The target was an SH3 domain-containing protein from an unclassified Streptomyces, with the sequence: MRALGKMASVGVLAAGLVVATTPSASAAVSGAFGNVSWNVRASASTDSTVLARISPSGSVPCWTATCTGRVTGGYYKCAHETETYNTWTPLNYKGRKGWVADRCVTLGRIA

The starting binder was a nanobody (VHH), numbered here sequentially along its chain rather than by an antibody scheme: DVQLQASGGGSVQAGGSLRLSCVASQNLSSNTLMGWYRQVPGSQRERVALILREHYAYAGSVEGRFTISRDNAKNSIYLQMNNLKPEDSAVYYCRAFNNSEYWGQGTQVTVSS

The site comprised the target's strand residues Phe33 and Thr106 to Arg109, the loop segments Gly34 to Val36, Pro56 to Ser59 and Ile110 to Ala111, and the helical Ala28. At the outset, the nanobody's CDR2 lay across much of this surface, while CDR1 reached target Asn35 and Ser57, CDR3 met Asn35, and framework Glu63 rested on Ala28. Every structure and every effect on binding described here was predicted by computation, not measured. Each candidate was made by mutating the working design, meaning the best design up to that point, and was compared with it.

The first candidate combined L52S and Y56E in CDR2. Binder Leu52 had packed against target Phe33, Gly34, Asn35 and Ser57, while binder Tyr56 lay against target Arg109 and shared a backbone-to-backbone hydrogen bond with it. The result was a large predicted loss, and the pair was discarded. No reliable binding pose emerged. Exchanging two large, mostly nonpolar side chains for polar ones probably removed too much packing surface, although their separate effects could not be distinguished.

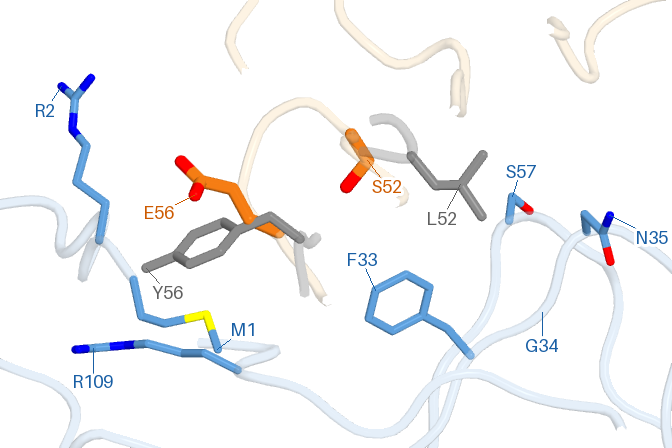
L52S and Y56E near target Phe33, Gly34, Asn35, Ser57 and Arg109, with old side chains in gray, new ones in orange and target residues in blue. Only one of the repeated predictions is pictured each time, with dashes for its possible hydrogen bonds; only those that persist from model to model count as bonds in the text.

R53T shortened a CDR2 arginine that had packed against target Ser57. This mutation was predicted to be beneficial, and the candidate became the working design. Thr53 only grazed Ser57, but binder His55 gained a hydrogen bond to that residue's backbone. The benefit may therefore have been indirect, with the smaller side chain letting its neighbour settle against the target loop.

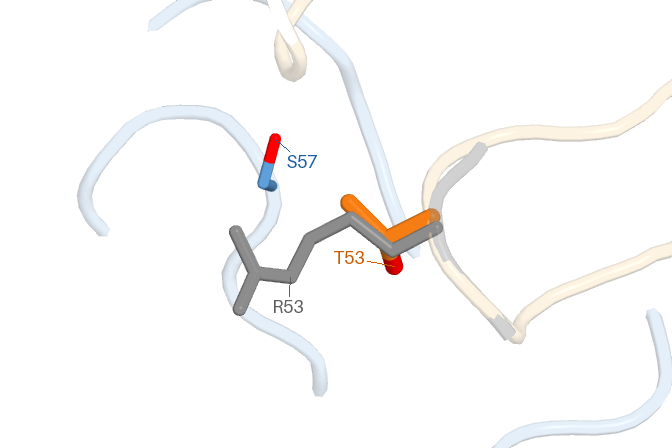
R53T beside target Ser57.

In CDR3, N98Y replaced an asparagine that made only glancing contact with target Asn35. Predicted affinity was lower, so Asn98 stayed. The tyrosine found no stable partner, and Asn35 lost both its packing with binder Leu52 and its hydrogen bond to the backbone of binder Phe97. The bulky ring seems to have disturbed the arrangement around Asn35 without contributing anything itself.

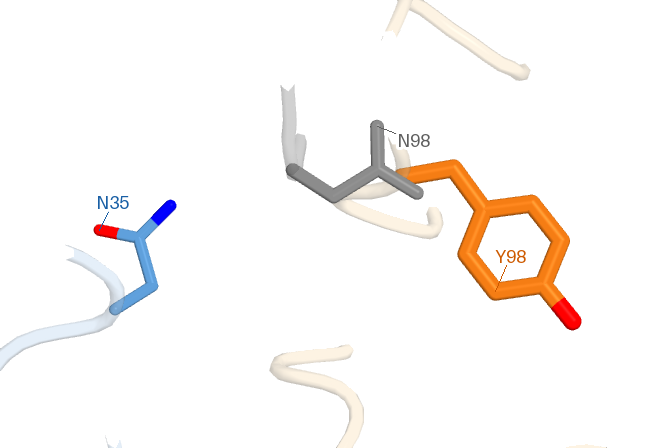
N98Y beside target Asn35.

The next candidate carried T53R, H55N and Y58L, all in CDR2. Binder Thr53 had been brushing target Ser57, and Tyr58 had no persistent target contact. His55 had packed against target Phe33, Ser59 and Ile110 and hydrogen-bonded to the backbones of Ser57 and Ala111. The candidate outperformed the working design in silico and replaced it.

The pose shifted, with the restored Arg53 packing on Ser57 and binder Asn31 reaching target Pro56. Asn55 kept the packing on Phe33 and Ile110 and the bond to Ala111, while Leu58 remained out of steady contact. A compact amide may suit the space beside Ala111, but no single mutation could be credited. Arginine's return also showed that threonine was not required at position 53 in this new setting.

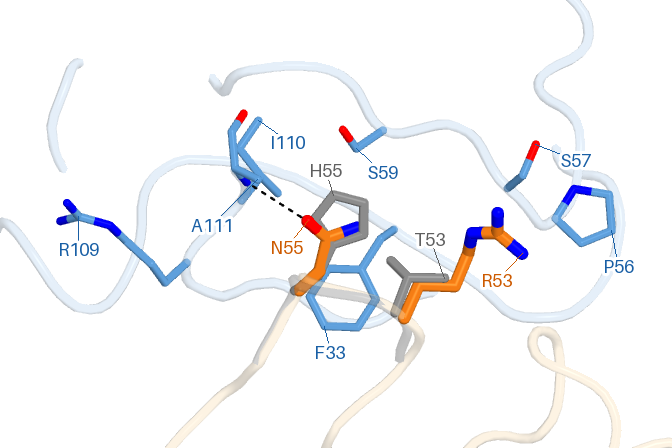
H55N and T53R with target Phe33, Pro56, Ser57, Ser59, Arg109, Ile110 and Ala111.

Y56D altered only the binder tyrosine that lay along target Arg109 and paired with its backbone. The candidate was a much poorer predicted binder and was set aside. It could not be placed on the target with confidence. An acid beside an arginine might be expected to form a salt bridge, but aspartate offers little packing surface and is poorly suited to strand-like pairing, either of which could have outweighed the charge attraction.

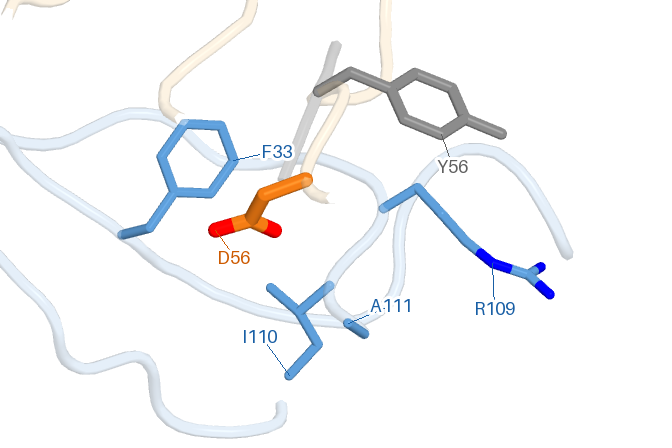
Y56D, laid onto the earlier design's pose, with target Phe33, Arg109, Ile110 and Ala111.

E54K reversed the charge of a CDR2 residue that by then scarcely touched target Ala111. The mutation was predicted to be neutral, and Glu54 was retained. The lysine made only marginal contact with Arg109 and Ala111, which suggested a peripheral position where charge mattered little.

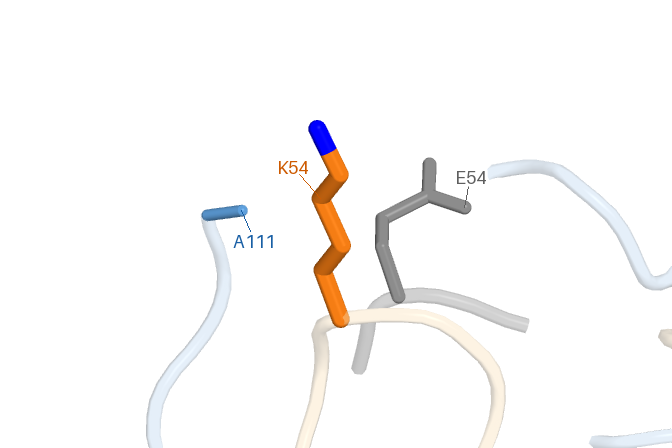
E54K beside target Ala111.

L52I and R53S were then introduced together. Binder Leu52 was packing against target Phe33, Gly34 and Asn35, and Arg53 against Ser57. Predicted affinity fell sharply, and neither mutation was kept. In a shifted pose, Ile52 no longer reached Gly34 and Ser53 hardly met Ser57. Binder Asn31 also left target Pro56, and the backbone bond from Phe97 to Asn35 disappeared. The disturbance thus extended to the other CDRs, though this candidate could not show which mutation caused it.

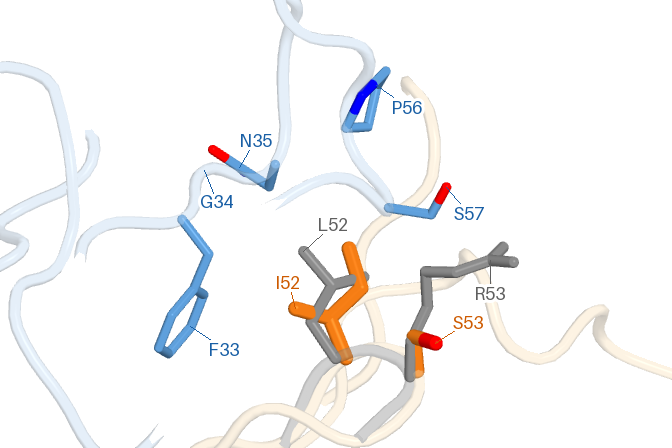
L52I and R53S, with the old binder laid onto the new pose, near target Phe33, Gly34, Asn35, Pro56 and Ser57.

L52I was next examined alone, again replacing the leucine that covered target Phe33, Gly34 and Asn35. It gave a large predicted loss and was rejected, showing that this mutation could do severe damage without R53S. Ile52 packed on Phe33, Asn35 and Ser57 but not Gly34, and binder Phe97 gained packing on Asn35. These modest changes did not explain the size of the effect. Isoleucine branches closer to the backbone than leucine does, so a mismatch in shape was a plausible cause.

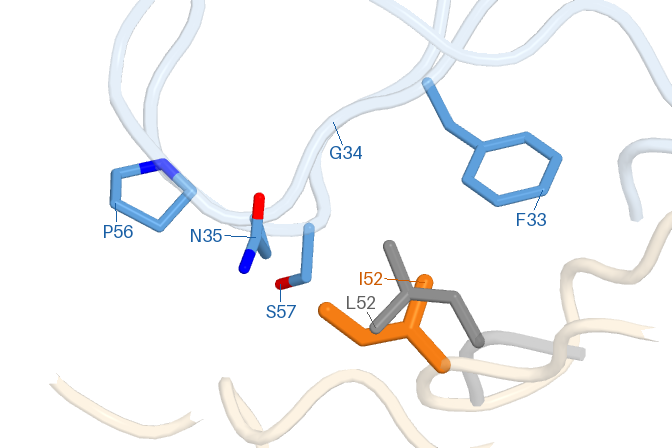
L52I with target Phe33, Gly34, Asn35, Pro56 and Ser57.

Y56M substituted a flexible, nonpolar chain for the binder ring that rested on target Arg109 at the backbone pairing. This candidate underperformed in silico, leaving tyrosine in place. Methionine preserved both the backbone hydrogen bond and the packing, although binder Asn31 lost contact with target Pro56. Taken with the aspartate result, this suggested that a long nonpolar side chain could maintain the pose, but that a flat aromatic ring complemented the arginine better.

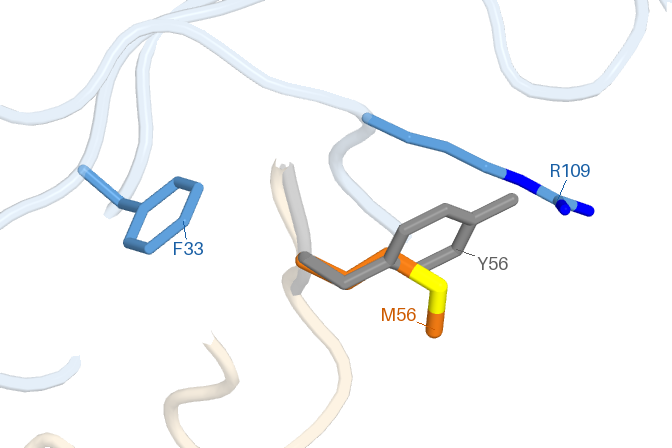
Y56M with target Phe33 and Arg109.

Another candidate joined L33T in CDR1 with L52H and E54V in CDR2. Binder Leu33 had packed on target Asn35, Leu52 on Phe33, Gly34 and Asn35, and Glu54 had just reached Ala111. Predicted affinity was essentially unchanged, and the working design stood. Thr33 hydrogen-bonded to Asn35, His52 packed on Phe33 and Asn35, and Val54 packed on Ala111. Binder Asn31 gave up Pro56 to pack against Asn35 and bond to its backbone. Either histidine was tolerated at position 52, or the new contacts offset its cost. Losing contact with Gly34 was evidently not always decisive.

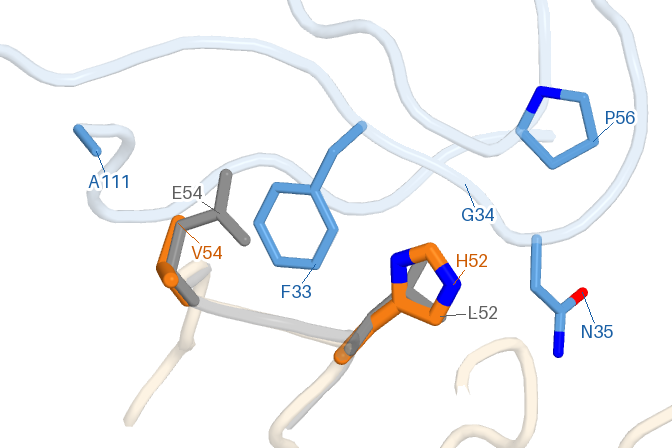
L52H and E54V with target Phe33, Gly34, Asn35, Pro56 and Ala111.

L33Q and F97G, in CDR1 and CDR3, changed two binder residues facing target Asn35. Leu33 had packed against it, and Phe97 had hydrogen-bonded to it through the main chain. The pair produced a predicted gain and was carried into the working design.

Gln33 and Gly97 preserved those interactions, so the phenyl ring was not needed for the bond. Binder Asn98 now hydrogen-bonded to the backbone of Asn35, Leu52 gained packing on target Pro56, and Asn31 moved from Pro56 to Ser57. Less bulk and a more polar neighbour may have allowed CDR3 to fit more closely around Asn35, but the two mutations were not tested separately.

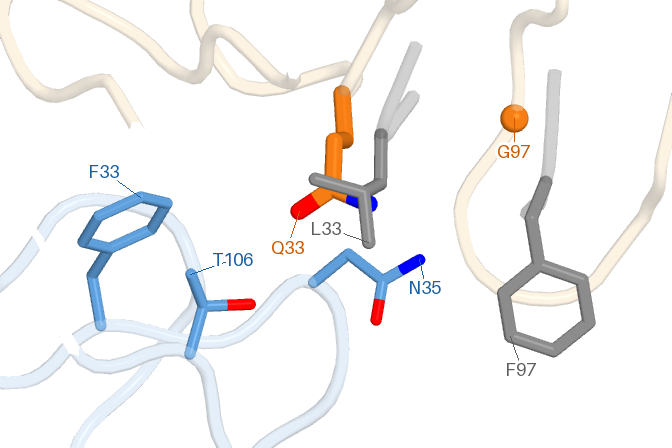
L33Q and F97G with target Phe33, Asn35 and Thr106.

The following candidate contained Q33L, L52I and N98S. Binder Gln33 and Asn98 both packed on target Asn35, with Asn98 also bonded to its backbone, while Leu52 now covered Phe33, Gly34 and Pro56. The combination was predicted to be strongly deleterious and was dropped. Leu33 and Ser98 still touched Asn35, but the hydrogen bonds from positions 97 and 98 were gone. Ile52 missed Gly34, and binder Leu50 lost its packing on target Thr106. Given its earlier effect alone, L52I was a likely contributor, perhaps compounded by the weakened polar network.

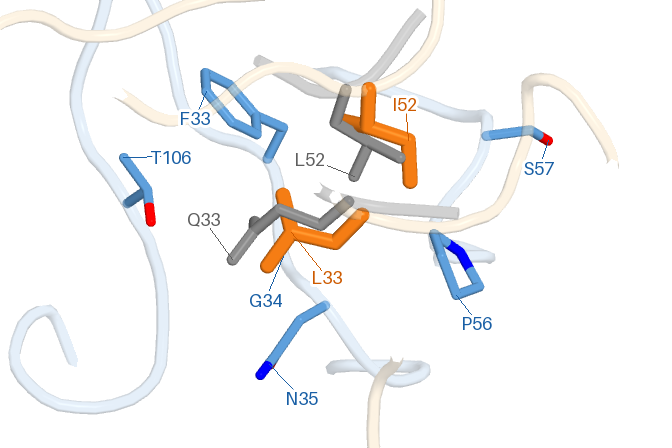
L52I and Q33L with target Phe33, Gly34, Asn35, Pro56, Ser57 and Thr106.

L52N, R53L and Y56R together rewrote much of the CDR2 surface. The original residues had packed, respectively, against the target's Phe33, Gly34 and Pro56 patch, against Ser57, and against Arg109, where Tyr56 also made the backbone bond. Predicted affinity was far lower, and the candidate went no further. Its position on the target remained unresolved. A polar amide on a largely nonpolar patch and a positive charge beside Arg109 were both plausible liabilities, though neither was isolated.

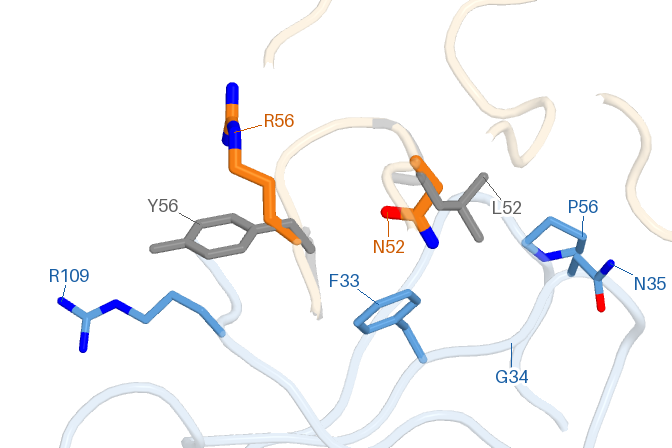
L52N and Y56R, laid onto the earlier design's pose, with target Phe33, Gly34, Asn35, Pro56 and Arg109.

L52Y and N98R enlarged the binder leucine on target Phe33, Gly34 and Pro56, and the binder asparagine bonded to the backbone of Asn35. The candidate underperformed by a wide margin in silico and was not adopted. Tyr52 retained the leucine's partners, added Asn35 and hydrogen-bonded to the Pro56 backbone, whereas Arg98 packed on Asn35 without the former bond. Elsewhere, binder Asn31, Gln33 and Leu50 lost their packing on Ser57, Asn35 and Thr106, respectively. The larger residues may have made local contacts at the cost of holding the surrounding surface away.

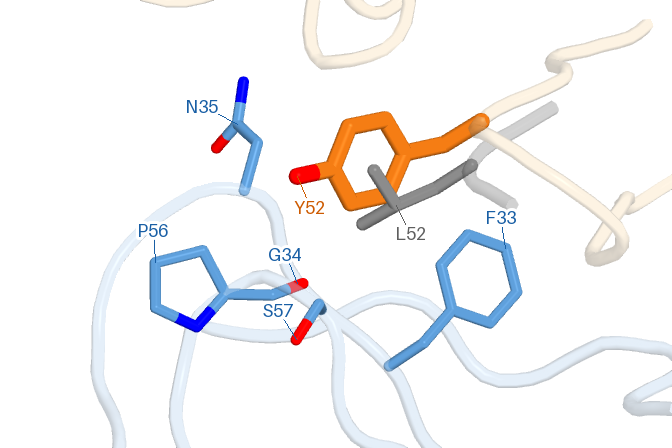
L52Y with target Phe33, Gly34, Asn35, Pro56 and Ser57.

Q33F, L52F and N98I placed larger hydrophobic side chains in all three CDRs. They replaced the glutamine packed on target Asn35, the leucine over Phe33, Gly34 and Pro56, and the asparagine that packed on and bonded to Asn35. A large predicted loss followed, and the working design was unchanged. The binder's new Phe33 spread across target Phe33, Gly34 and Asn35, Phe52 touched Phe33 and Pro56, and framework Glu63 reached target Ala27. However, Ile98 only skimmed Asn35, the Gly97 bond was lost, and binder Asn31 left Ser57. Added nonpolar surface apparently did not compensate for the lost hydrogen bonds and altered fit.

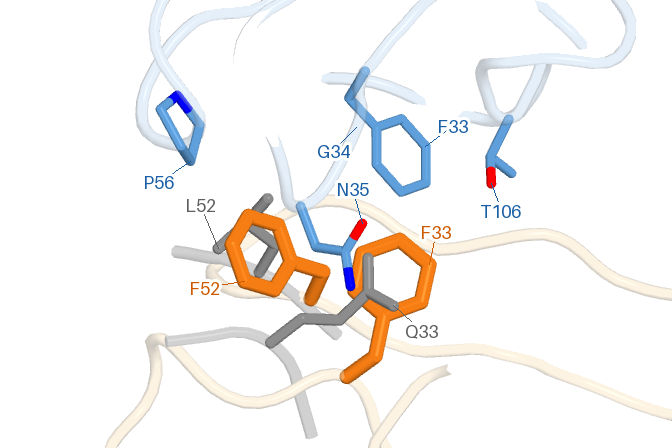
L52F and Q33F with target Phe33, Gly34, Asn35, Pro56 and Thr106.

N55L exchanged a CDR2 amide for a hydrocarbon of similar size. Binder Asn55 had packed against target Phe33 and Ile110 while hydrogen-bonding to the backbone of Ala111. The mutant was a far poorer predicted binder, so asparagine remained. No dependable pose was obtained. Histidine and asparagine had both supplied the bond to Ala111, which a leucine side chain cannot, suggesting that this position needed a polar group despite its hydrophobic neighbours.

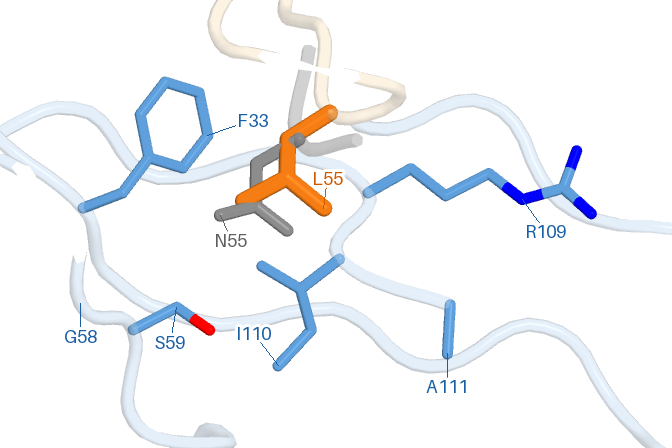
N55L with target Phe33, Gly58, Ser59, Arg109, Ile110 and Ala111.

L52M put an unbranched hydrophobic residue in place of the binder leucine on target Phe33, Gly34 and Pro56. It was predicted to be severely deleterious and was not retained. Met52 kept all those partners and added Asn35, and the backbone of binder Asn98 gained a bond to Asn35, while Asn31 lost Ser57. The contacts alone did not account for so large a loss. As with isoleucine, the exact shape of the side chain may have mattered more than its hydrophobicity.

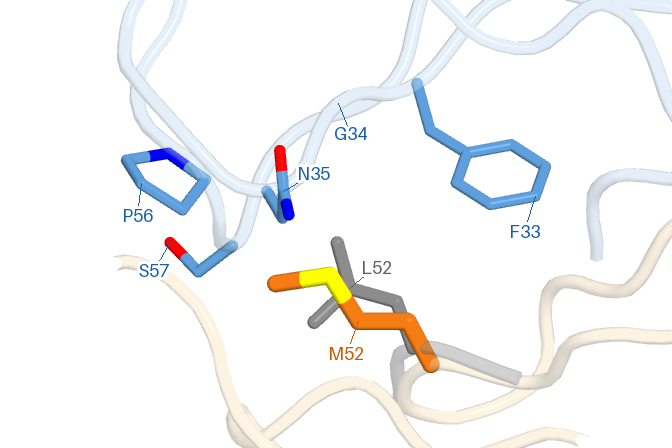
L52M with target Phe33, Gly34, Asn35, Pro56 and Ser57.

The best design overall was therefore the one obtained with L33Q and F97G, which also carried H55N and Y58L. It was a far better predicted binder than the starting nanobody, and its interface was modelled with confidence. Its sequence was: DVQLQASGGGSVQAGGSLRLSCVASQNLSSNTQMGWYRQVPGSQRERVALILRENYALAGSVEGRFTISRDNAKNSIYLQMNNLKPEDSAVYYCRAGNNSEYWGQGTQVTVSS

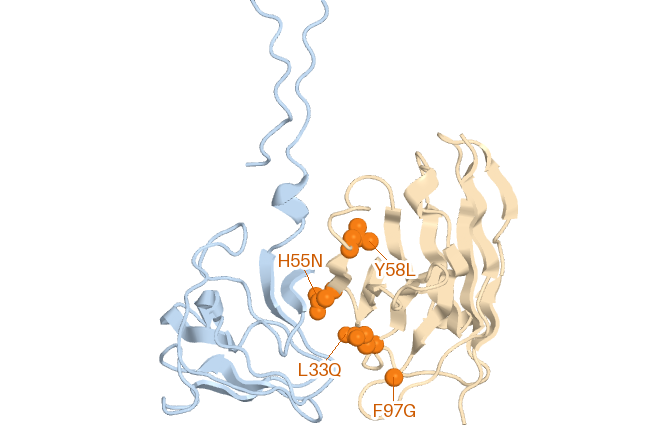
The final complex, with the target in pale blue, the binder in pale orange and the side chains that differ from the start as orange spheres.

The predictions favored a binder anchored through CDR2, with leucine at position 52 against target Phe33, Gly34 and Pro56, a hydrogen-bonding side chain such as asparagine at 55 for the Ala111 backbone, and tyrosine at 56 lying along Arg109 while their backbones paired. Around target Asn35, they favored Gln33 together with Gly97, and Asn98 to bond to the target backbone. Binder Asn31 and Arg53 on Ser57, Leu50 on Thr106 and Glu63 on Ala28 completed the interface, while position 54 appeared permissive and position 53 dependent on context.

The changes to avoid, on the same computed evidence, were charged residues or methionine at 56, leucine at 55, bulky residues at 98, and even conservative replacements of Leu52, where only histidine, with accompanying mutations, escaped a loss. Across this site, close fit and preserved backbone hydrogen bonds appeared to count for more than added hydrophobic bulk.